User: The target is a bacterial abortive phage resistance protein: MHYQQGGSQTGKRGYLERKVAIRDLKFERFLIVCEGEKTEPNYFKSFPIPEECLDIYGMGDNTLGIVRKALLLKQEGNYDQVWCVFDRDSFPAQKFNRAIELAGKNNINIAYSNEGFEIWYLLHFNFYDTAIPRREYKRMLSQLLDHRYQKNSETIYEELKSRQPDAIRNAKKLLTQYPSLHPVRDNPSTTVHLLVEQLNRFIVH

The starting nanobody is: QLQLVESGGGLVQAGGSMRLSCAASRNFNSFELGWHRQAPGKQRELVAKIADENTTYADSVKGRFTISRDNTKNTVYLQMNSLKVEDTAVYYCAAVDPIKLKTYWGQGTQVTVSS

Backbone model:
Amino acid sequence: MHYQQGGSQTGKRGYLERKVAIRDLKFERFLIVCEGEKTEPNYFKSFPIPEECLDIYGMGDNTLGIVRKALLLKQEGNYDQVWCVFDRDSFPAQKFNRAIELAGKNNINIAYSNEGFEIWYLLHFNFYDTAIPRREYKRMLSQLLDHRYQKNSETIYEELKSRQPDAIRNAKKLLTQYPSLHPVRDNPSTTVHLLVEQLNRFIVH
Amino acid sequence: QLQLVESGGGLVQAGGSMRLSCAASRNFNSFELGWHRQAPGKQRELVAKIADENTTYADSVKGRFTISRDNTKNTVYLQMNSLKVEDTAVYYCAAVDPIKLKTYWGQGTQVTVSS
């Protein structure tokens, strides 16, 4: 990604010469390991970031398994940020908390969603603070999108991006409403917005 | 590691005011910050929480307590007005790293409200 911030251009009338410095813009290299095989990978790979800066894996594995995989890949590669993306849904609470502990000890970041990733999509449209069963996600999203929602969509990023500031605001507000951090029981909640904010630092316009 | 040190507690008469401070050992701009309290024989409960522009207060303190933060001093405050005897507790500062899903706790400061 090449930002034009601080670049030089020929000026006019002593007006602000827009100086786009071609600086050594360091793109951060991200590793993103997702519990889902399609939904999350399709969303994150749609960010307009150079492909060489995003390594994205969809595992279809339990939460602890994806953290172990992320740790292995982290040790084998050169990454600036390593993220695991997973859902609360059915993973046993003890193993879920073990995964969080393992990630924290190894400087692996977590973007979780309770109950599932699609709560992040729903927050693009409205603020939701009451529990939503996973089985309702498709119906609600289809109504809000005004077409059938499909988990393997490759266009969902583009459909939602204009609402992303709303989603970030809603996700932050939602987390603040819980008395303490309990990812196992805080339904609905998501920290996907934190990963999104990091990726947004490197998007190409 | 993030370390949190509370100060400002003590004895105050009912109806009085008190401000608690919590200084962090390093920058906490990205953290969710809060105050919890634990009265004798009771469980620790949330008093107030702040993240960016969002605040949450326990019903028992709404309108009387105000949480605020000063990121340049790495400090979070709890302004407590119209204090009641039932506000007597040990008050704990908390900082939550929402990316690592880790909570850091201070050692606590005693607040005692006398009638």

Where do they meet?

Reply: The binder's CDR2 lies along target residues Lys172 to Pro179, where a helix runs into a loop. Its CDR3 meets the target's strand residues Trp83, Asn109, Ile110 and Tyr112 and nearby hydrophobic side chains. Numbering is sequential along each chain. Structures and outcomes alike are computed, with nothing measured in a lab.

User: What would you anticipate from T56L in CDR2?

Reply: A large predicted improvement. Thr56 packs against target Thr176 and hydrogen-bonds to its backbone, whereas leucine rests on target Gln177 and Pro179. The new packing apparently outweighs losing both that bond and one from binder Lys49 to target Leu175. This variant becomes the incumbent, the design that further mutations build on.

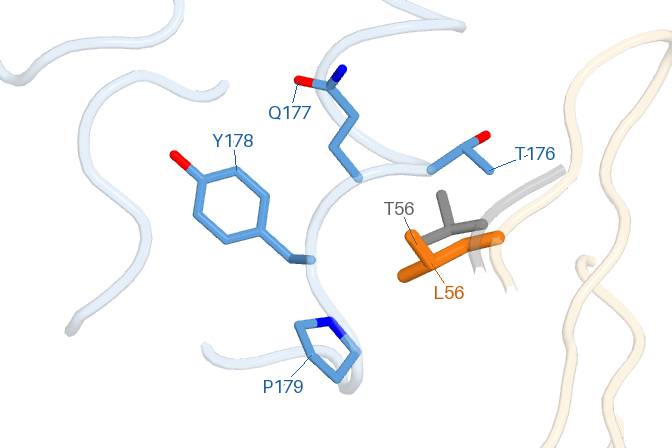
T56L beside target Thr176, Gln177 and Pro179, with the old side chain gray, the new orange and target residues blue. The close-ups each come from a single predicted structure, whose polar contacts are dashed; the description keeps to bonds found in a majority of the models.

User: Following L56F, how does the binder compare with the incumbent?

Reply: It is predicted to bind far worse. Phenylalanine keeps target Gln177 but loses Pro179. A flat, rigid ring may fit this loop less well than branched leucine, which stays.

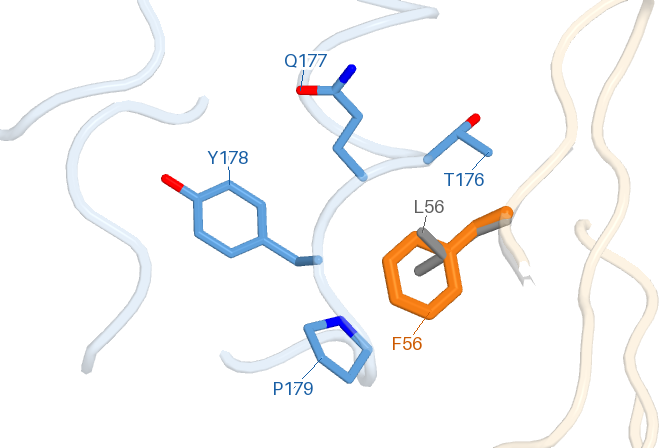
L56F beside target Gln177 and Pro179.

User: Is complex formation favoured or disfavoured by L101Y in CDR3?

Reply: Disfavoured, the prediction says. Leu101 nestles among target Ile100, Ile110, Tyr112, Leu181 and Pro183. Tyrosine adds a hydrogen bond to the Leu181 backbone but leaves Ile110 and Tyr112, probably a poor trade in so hydrophobic a patch. Leucine remains.

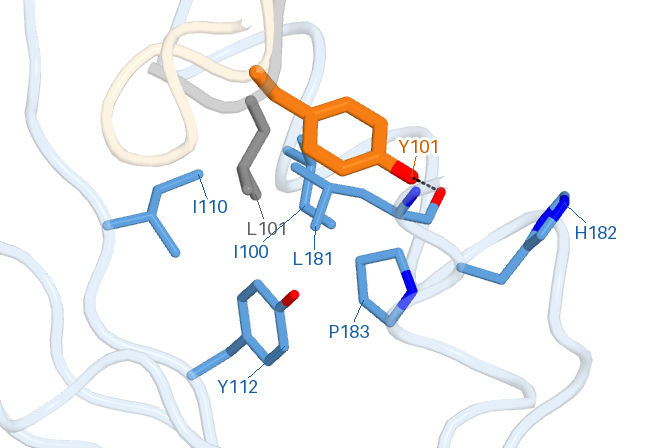
L101Y among target Ile100, Ile110, Tyr112, Leu181 and Pro183.

User: Does L56G damage the interface?

Reply: Yes, predicted binding suffers badly. Glycine has no side chain to replace leucine's against target Gln177 and Pro179, and it may also loosen CDR2. No reliable pose emerges, so both explanations are inferences.

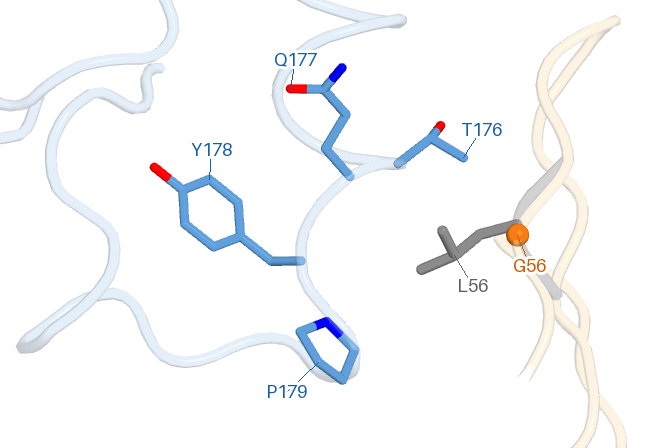
L56G beside target Gln177 and Pro179.

User: Does N54S in CDR2 make the binder stick better?

Reply: No, modelled binding is much worse. Asn54 lies against target Lys173 and Thr176, while the shorter serine reaches only Thr176. Spanning this turn of the helix seems to matter, and asparagine stays.

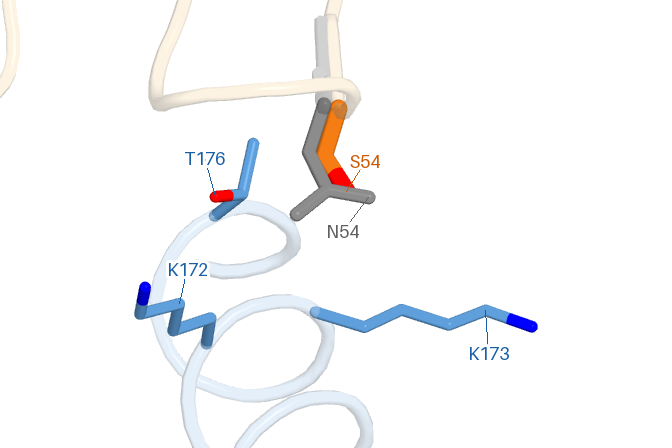
N54S beside target Lys172, Lys173 and Thr176.

User: What would you expect from P98E in CDR3?

Reply: Essentially no predicted change. Pro98 rests on target Leu194, whereas glutamate only grazes Leu175, Thr191 and Leu194. Proline's contact may therefore be worth little, but a charged side chain offers this largely nonpolar surface nothing better. The incumbent stands.

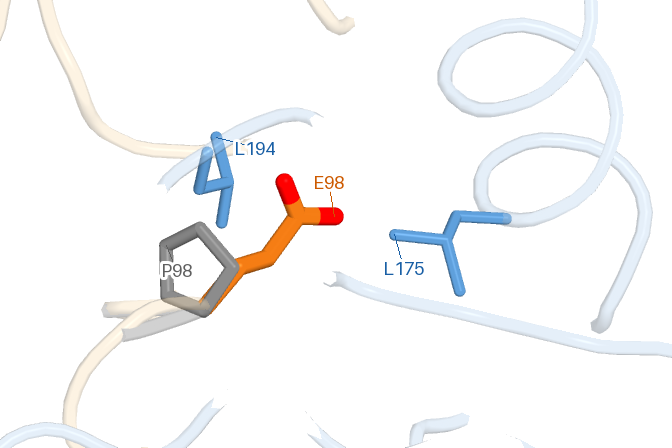
P98E beside target Leu175 and Leu194.

User: How does N54L compare with the incumbent?

Reply: It is expected to bind comparably. Leucine keeps target Lys173 and Thr176 and adds Lys172, suggesting, alongside the serine result, that reach matters more than polarity. Elsewhere, binder Lys49 regains its bond to target Leu175, while binder Asp52 and Leu56 lose packing against target Lys172 and Pro179, respectively. Asn54 is retained.

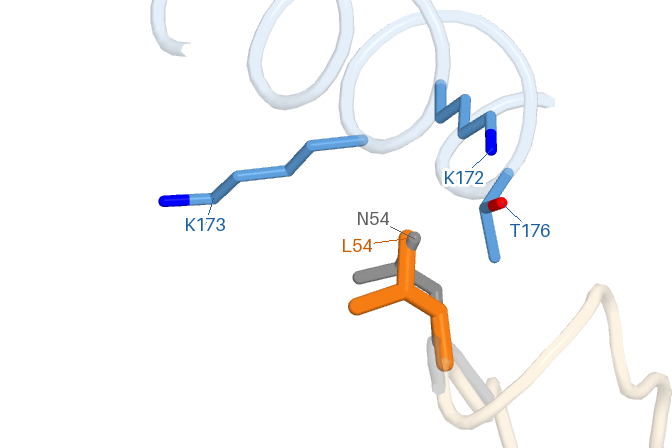
N54L beside target Lys172, Lys173 and Thr176.

User: Is the complex favoured or disfavoured by A51T+V96Y+P98D+L101Y?

Reply: Strongly disfavoured in the prediction. In the incumbent, Ala51 brushes target Thr176, Val96 meets target Leu181, Pro98 meets target Leu194, and Leu101 fills the hydrophobic patch. The variant cannot be placed with confidence. L101Y is unfavourable alone and may contribute, but the blame cannot be apportioned.

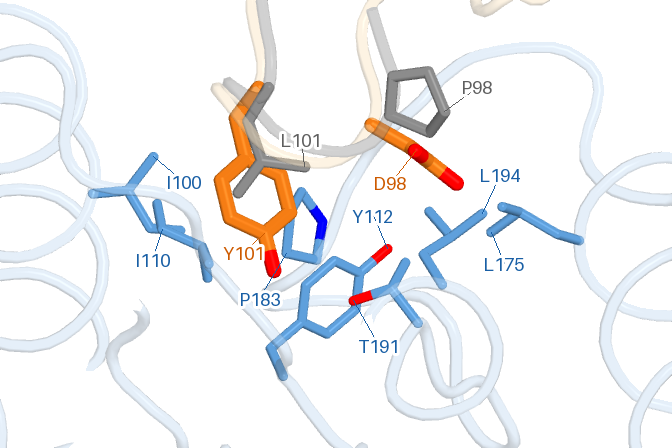
L101Y and P98D, laid onto the earlier design's pose, near target Ile110, Tyr112, Leu175 and Leu194.

User: Does K49V in CDR2 harm the interface?

Reply: Yes, computed binding falls sharply. Lys49 packs against target Thr176 and hydrogen-bonds to the backbones of Thr176 and Tyr178. Valine's short side chain cannot donate such bonds, which plausibly explains why no dependable pose is found. Lysine stays.

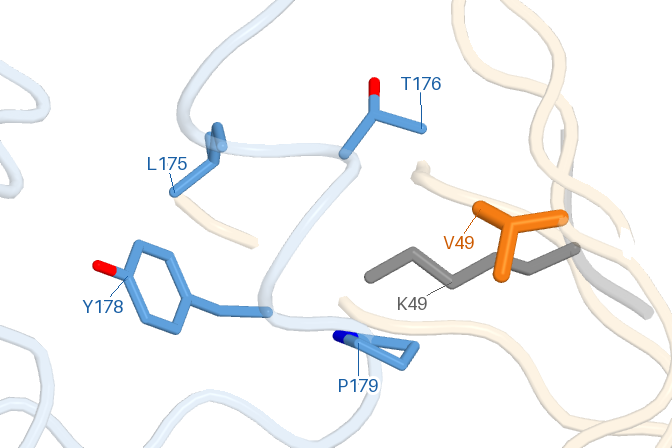
K49V beside target Leu175, Thr176 and Tyr178.

User: Does P98F make the binder hold on more tightly?

Reply: Yes, predicted binding improves. Phenylalanine exchanges proline's contact with target Leu194 for Leu175, Leu181 and Thr191, probably covering nonpolar surface that proline and glutamate leave open. Binder Lys49 regains its bond to target Leu175, although binder Asp52 and Leu56 stop packing against target Lys172 and Pro179. That Pro179 contact is thus unlikely to be Leu56's only merit. P98F joins T56L in the incumbent.

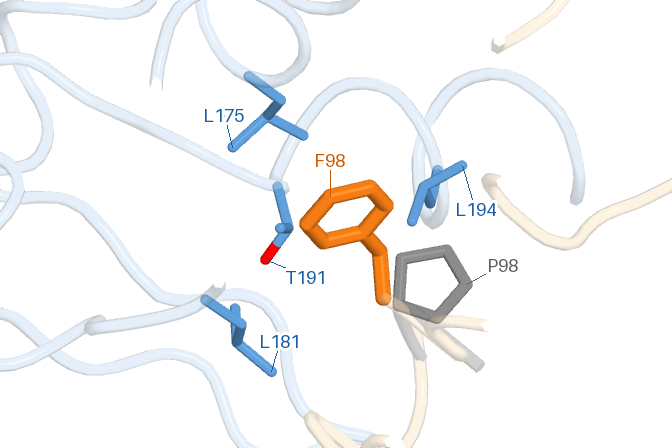
P98F among target Leu175, Leu181, Thr191 and Leu194.

User: What outcome would you anticipate for K100R in CDR3?

Reply: About the same predicted binding. Lysine and arginine both hydrogen-bond to target Asn107 and Asn109, and arginine also leans on Asn107. Either long donor seems adequate, so the incumbent is unchanged.

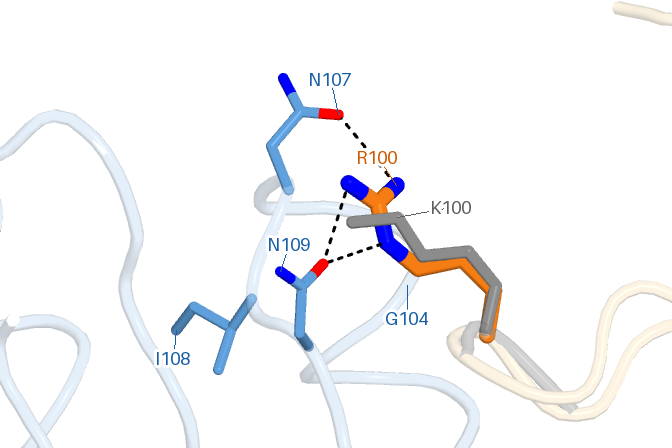
K100R beside target Asn107 and Asn109.

User: With L101I, how does the binder compare?

Reply: Its modelled binding is comparable. Isoleucine keeps target Ile100, Ile110, Tyr112 and Leu181, losing only Pro183. The patch appears to accept either aliphatic shape, and the mutation is not adopted here.

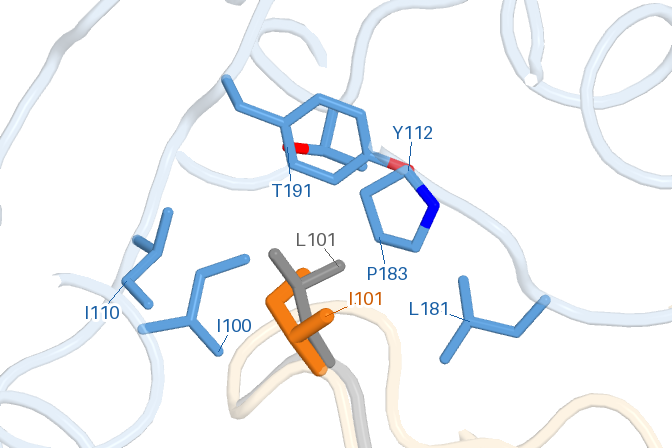
L101I among target Ile100, Ile110, Tyr112, Leu181 and Pro183.

User: Does A51L in CDR2 favour or disfavour the complex?

Reply: Neither, by the prediction. Alanine scarcely reaches target Thr176, while leucine lies against Lys172. The added contact brings no evident benefit, and the incumbent stands.

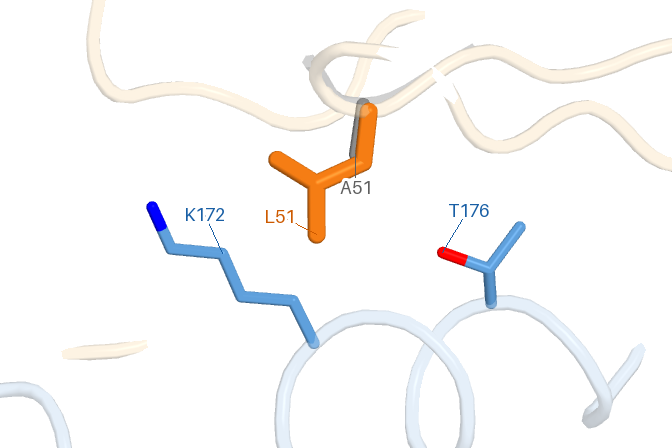
A51L beside target Lys172 and Thr176.

User: Does K49Y+N54L+T55K+I99L damage the interface?

Reply: Yes, binding is expected to suffer greatly, and no trustworthy pose emerges. In the incumbent, Lys49 bonds to the target backbone, Asn54 lies along the helix, and Thr55 skims target Thr176. Binder Ile99 touches target Trp83, Asn109 and Leu194 and shares a backbone hydrogen bond with Ile110. Given K49V, losing lysine is a reasonable suspect, but the other mutations could contribute.

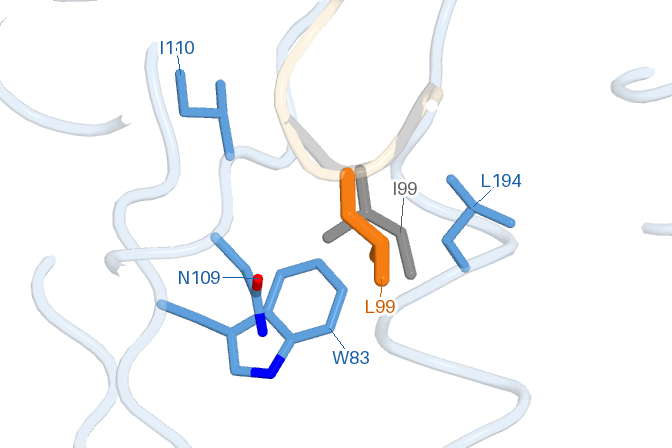
I99L among target Trp83, Asn109, Ile110 and Leu194.

User: Does A51L+I99A+K100R+L101I make the binder stick better?

Reply: Yes, predicted binding improves, and this variant becomes the incumbent. Leu51 reaches target Lys172, against which binder Asp52 packs again. Ala99 gives up target Leu194 but keeps Trp83, Asn109 and the backbone bond to Ile110. Arg100 adds packing to its bonds with target Asn107 and Asn109, and Ile101 retains all of leucine's partners. Binder Val96 loses target Leu181.

A51L, K100R and L101I are each neutral alone, and I99A is not isolated, so the gain could come from alanine or from the combination.

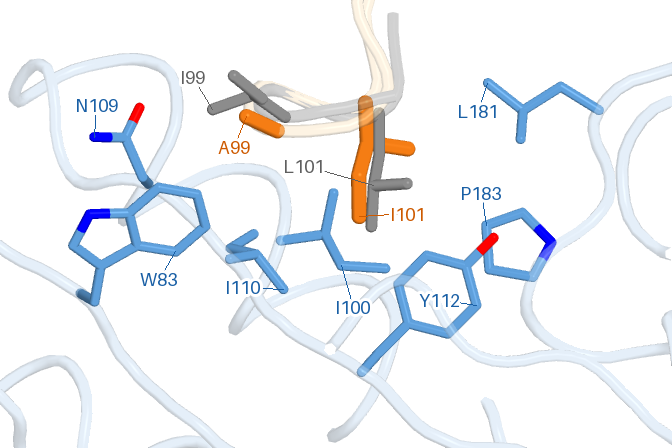
L101I and I99A among target Trp83, Asn109, Ile110, Tyr112 and Leu181.

User: What would you expect from L51I+L56T+R100S+I101Y?

Reply: A steep predicted decline. Ile51 keeps target Lys172 and adds Thr176, and Tyr101 preserves isoleucine's contacts. However, Thr56 trades target Gln177 and Pro179 for a bond to the Thr176 backbone, and Ser100 loses both target asparagines, merely grazing target Ile100. Binder framework residue Leu46 also leaves target Pro179. Undoing T56L is probably costly, though this variant cannot separate the effects.

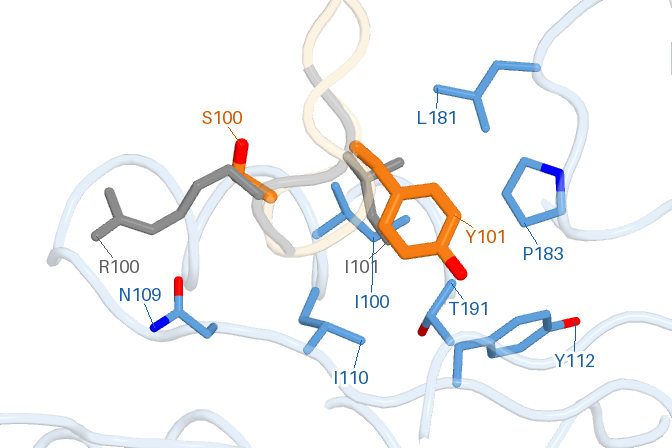
I101Y and R100S among target Ile100, Asn109, Ile110 and Tyr112.

User: Which design is best overall?

Reply: The one carrying A51L+T56L+P98F+I99A+K100R+L101I, which has a confidently modelled interface and is predicted to bind far better than the start: QLQLVESGGGLVQAGGSMRLSCAASRNFNSFELGWHRQAPGKQRELVAKILDENTLYADSVKGRFTISRDNTKNTVYLQMNSLKVEDTAVYYCAAVDFARIKTYWGQGTQVTVSS

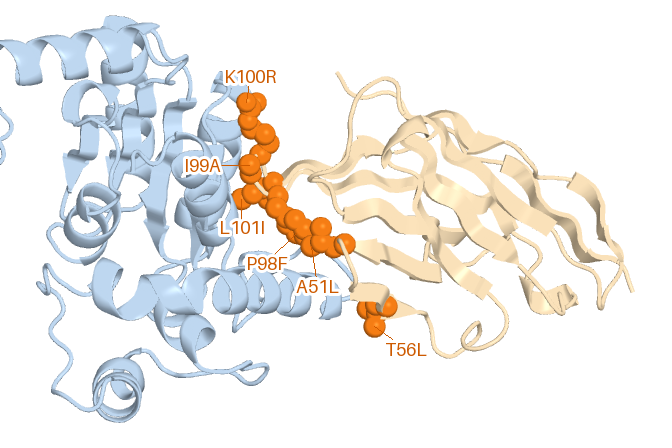
The whole final complex, with the target pale blue, the binder pale orange and side chains that differ from the start as orange spheres.

User: What does this target want from a binder?

Reply: In CDR2, the predictions favour Lys49 donating hydrogen bonds to the target backbone at Thr176 and Tyr178, and Leu56 against target Gln177 and Pro179. Position 54 seems to need enough reach for target Lys173, which asparagine or leucine supplies. Binder Asp52 forms a salt bridge with target Lys172, though its importance is untested.

In CDR3, they favour Phe98 over target Leu175, Leu181 and Thr191, lysine or arginine at 100 for the target's asparagines, and leucine or isoleucine at 101 in the hydrophobic patch. Position 99 pairs with target Ile110 through its backbone and can be as small as alanine, at least in the final combination.

They argue against valine at binder position 49, serine at 54, glycine, threonine or phenylalanine at 56, and tyrosine at 101.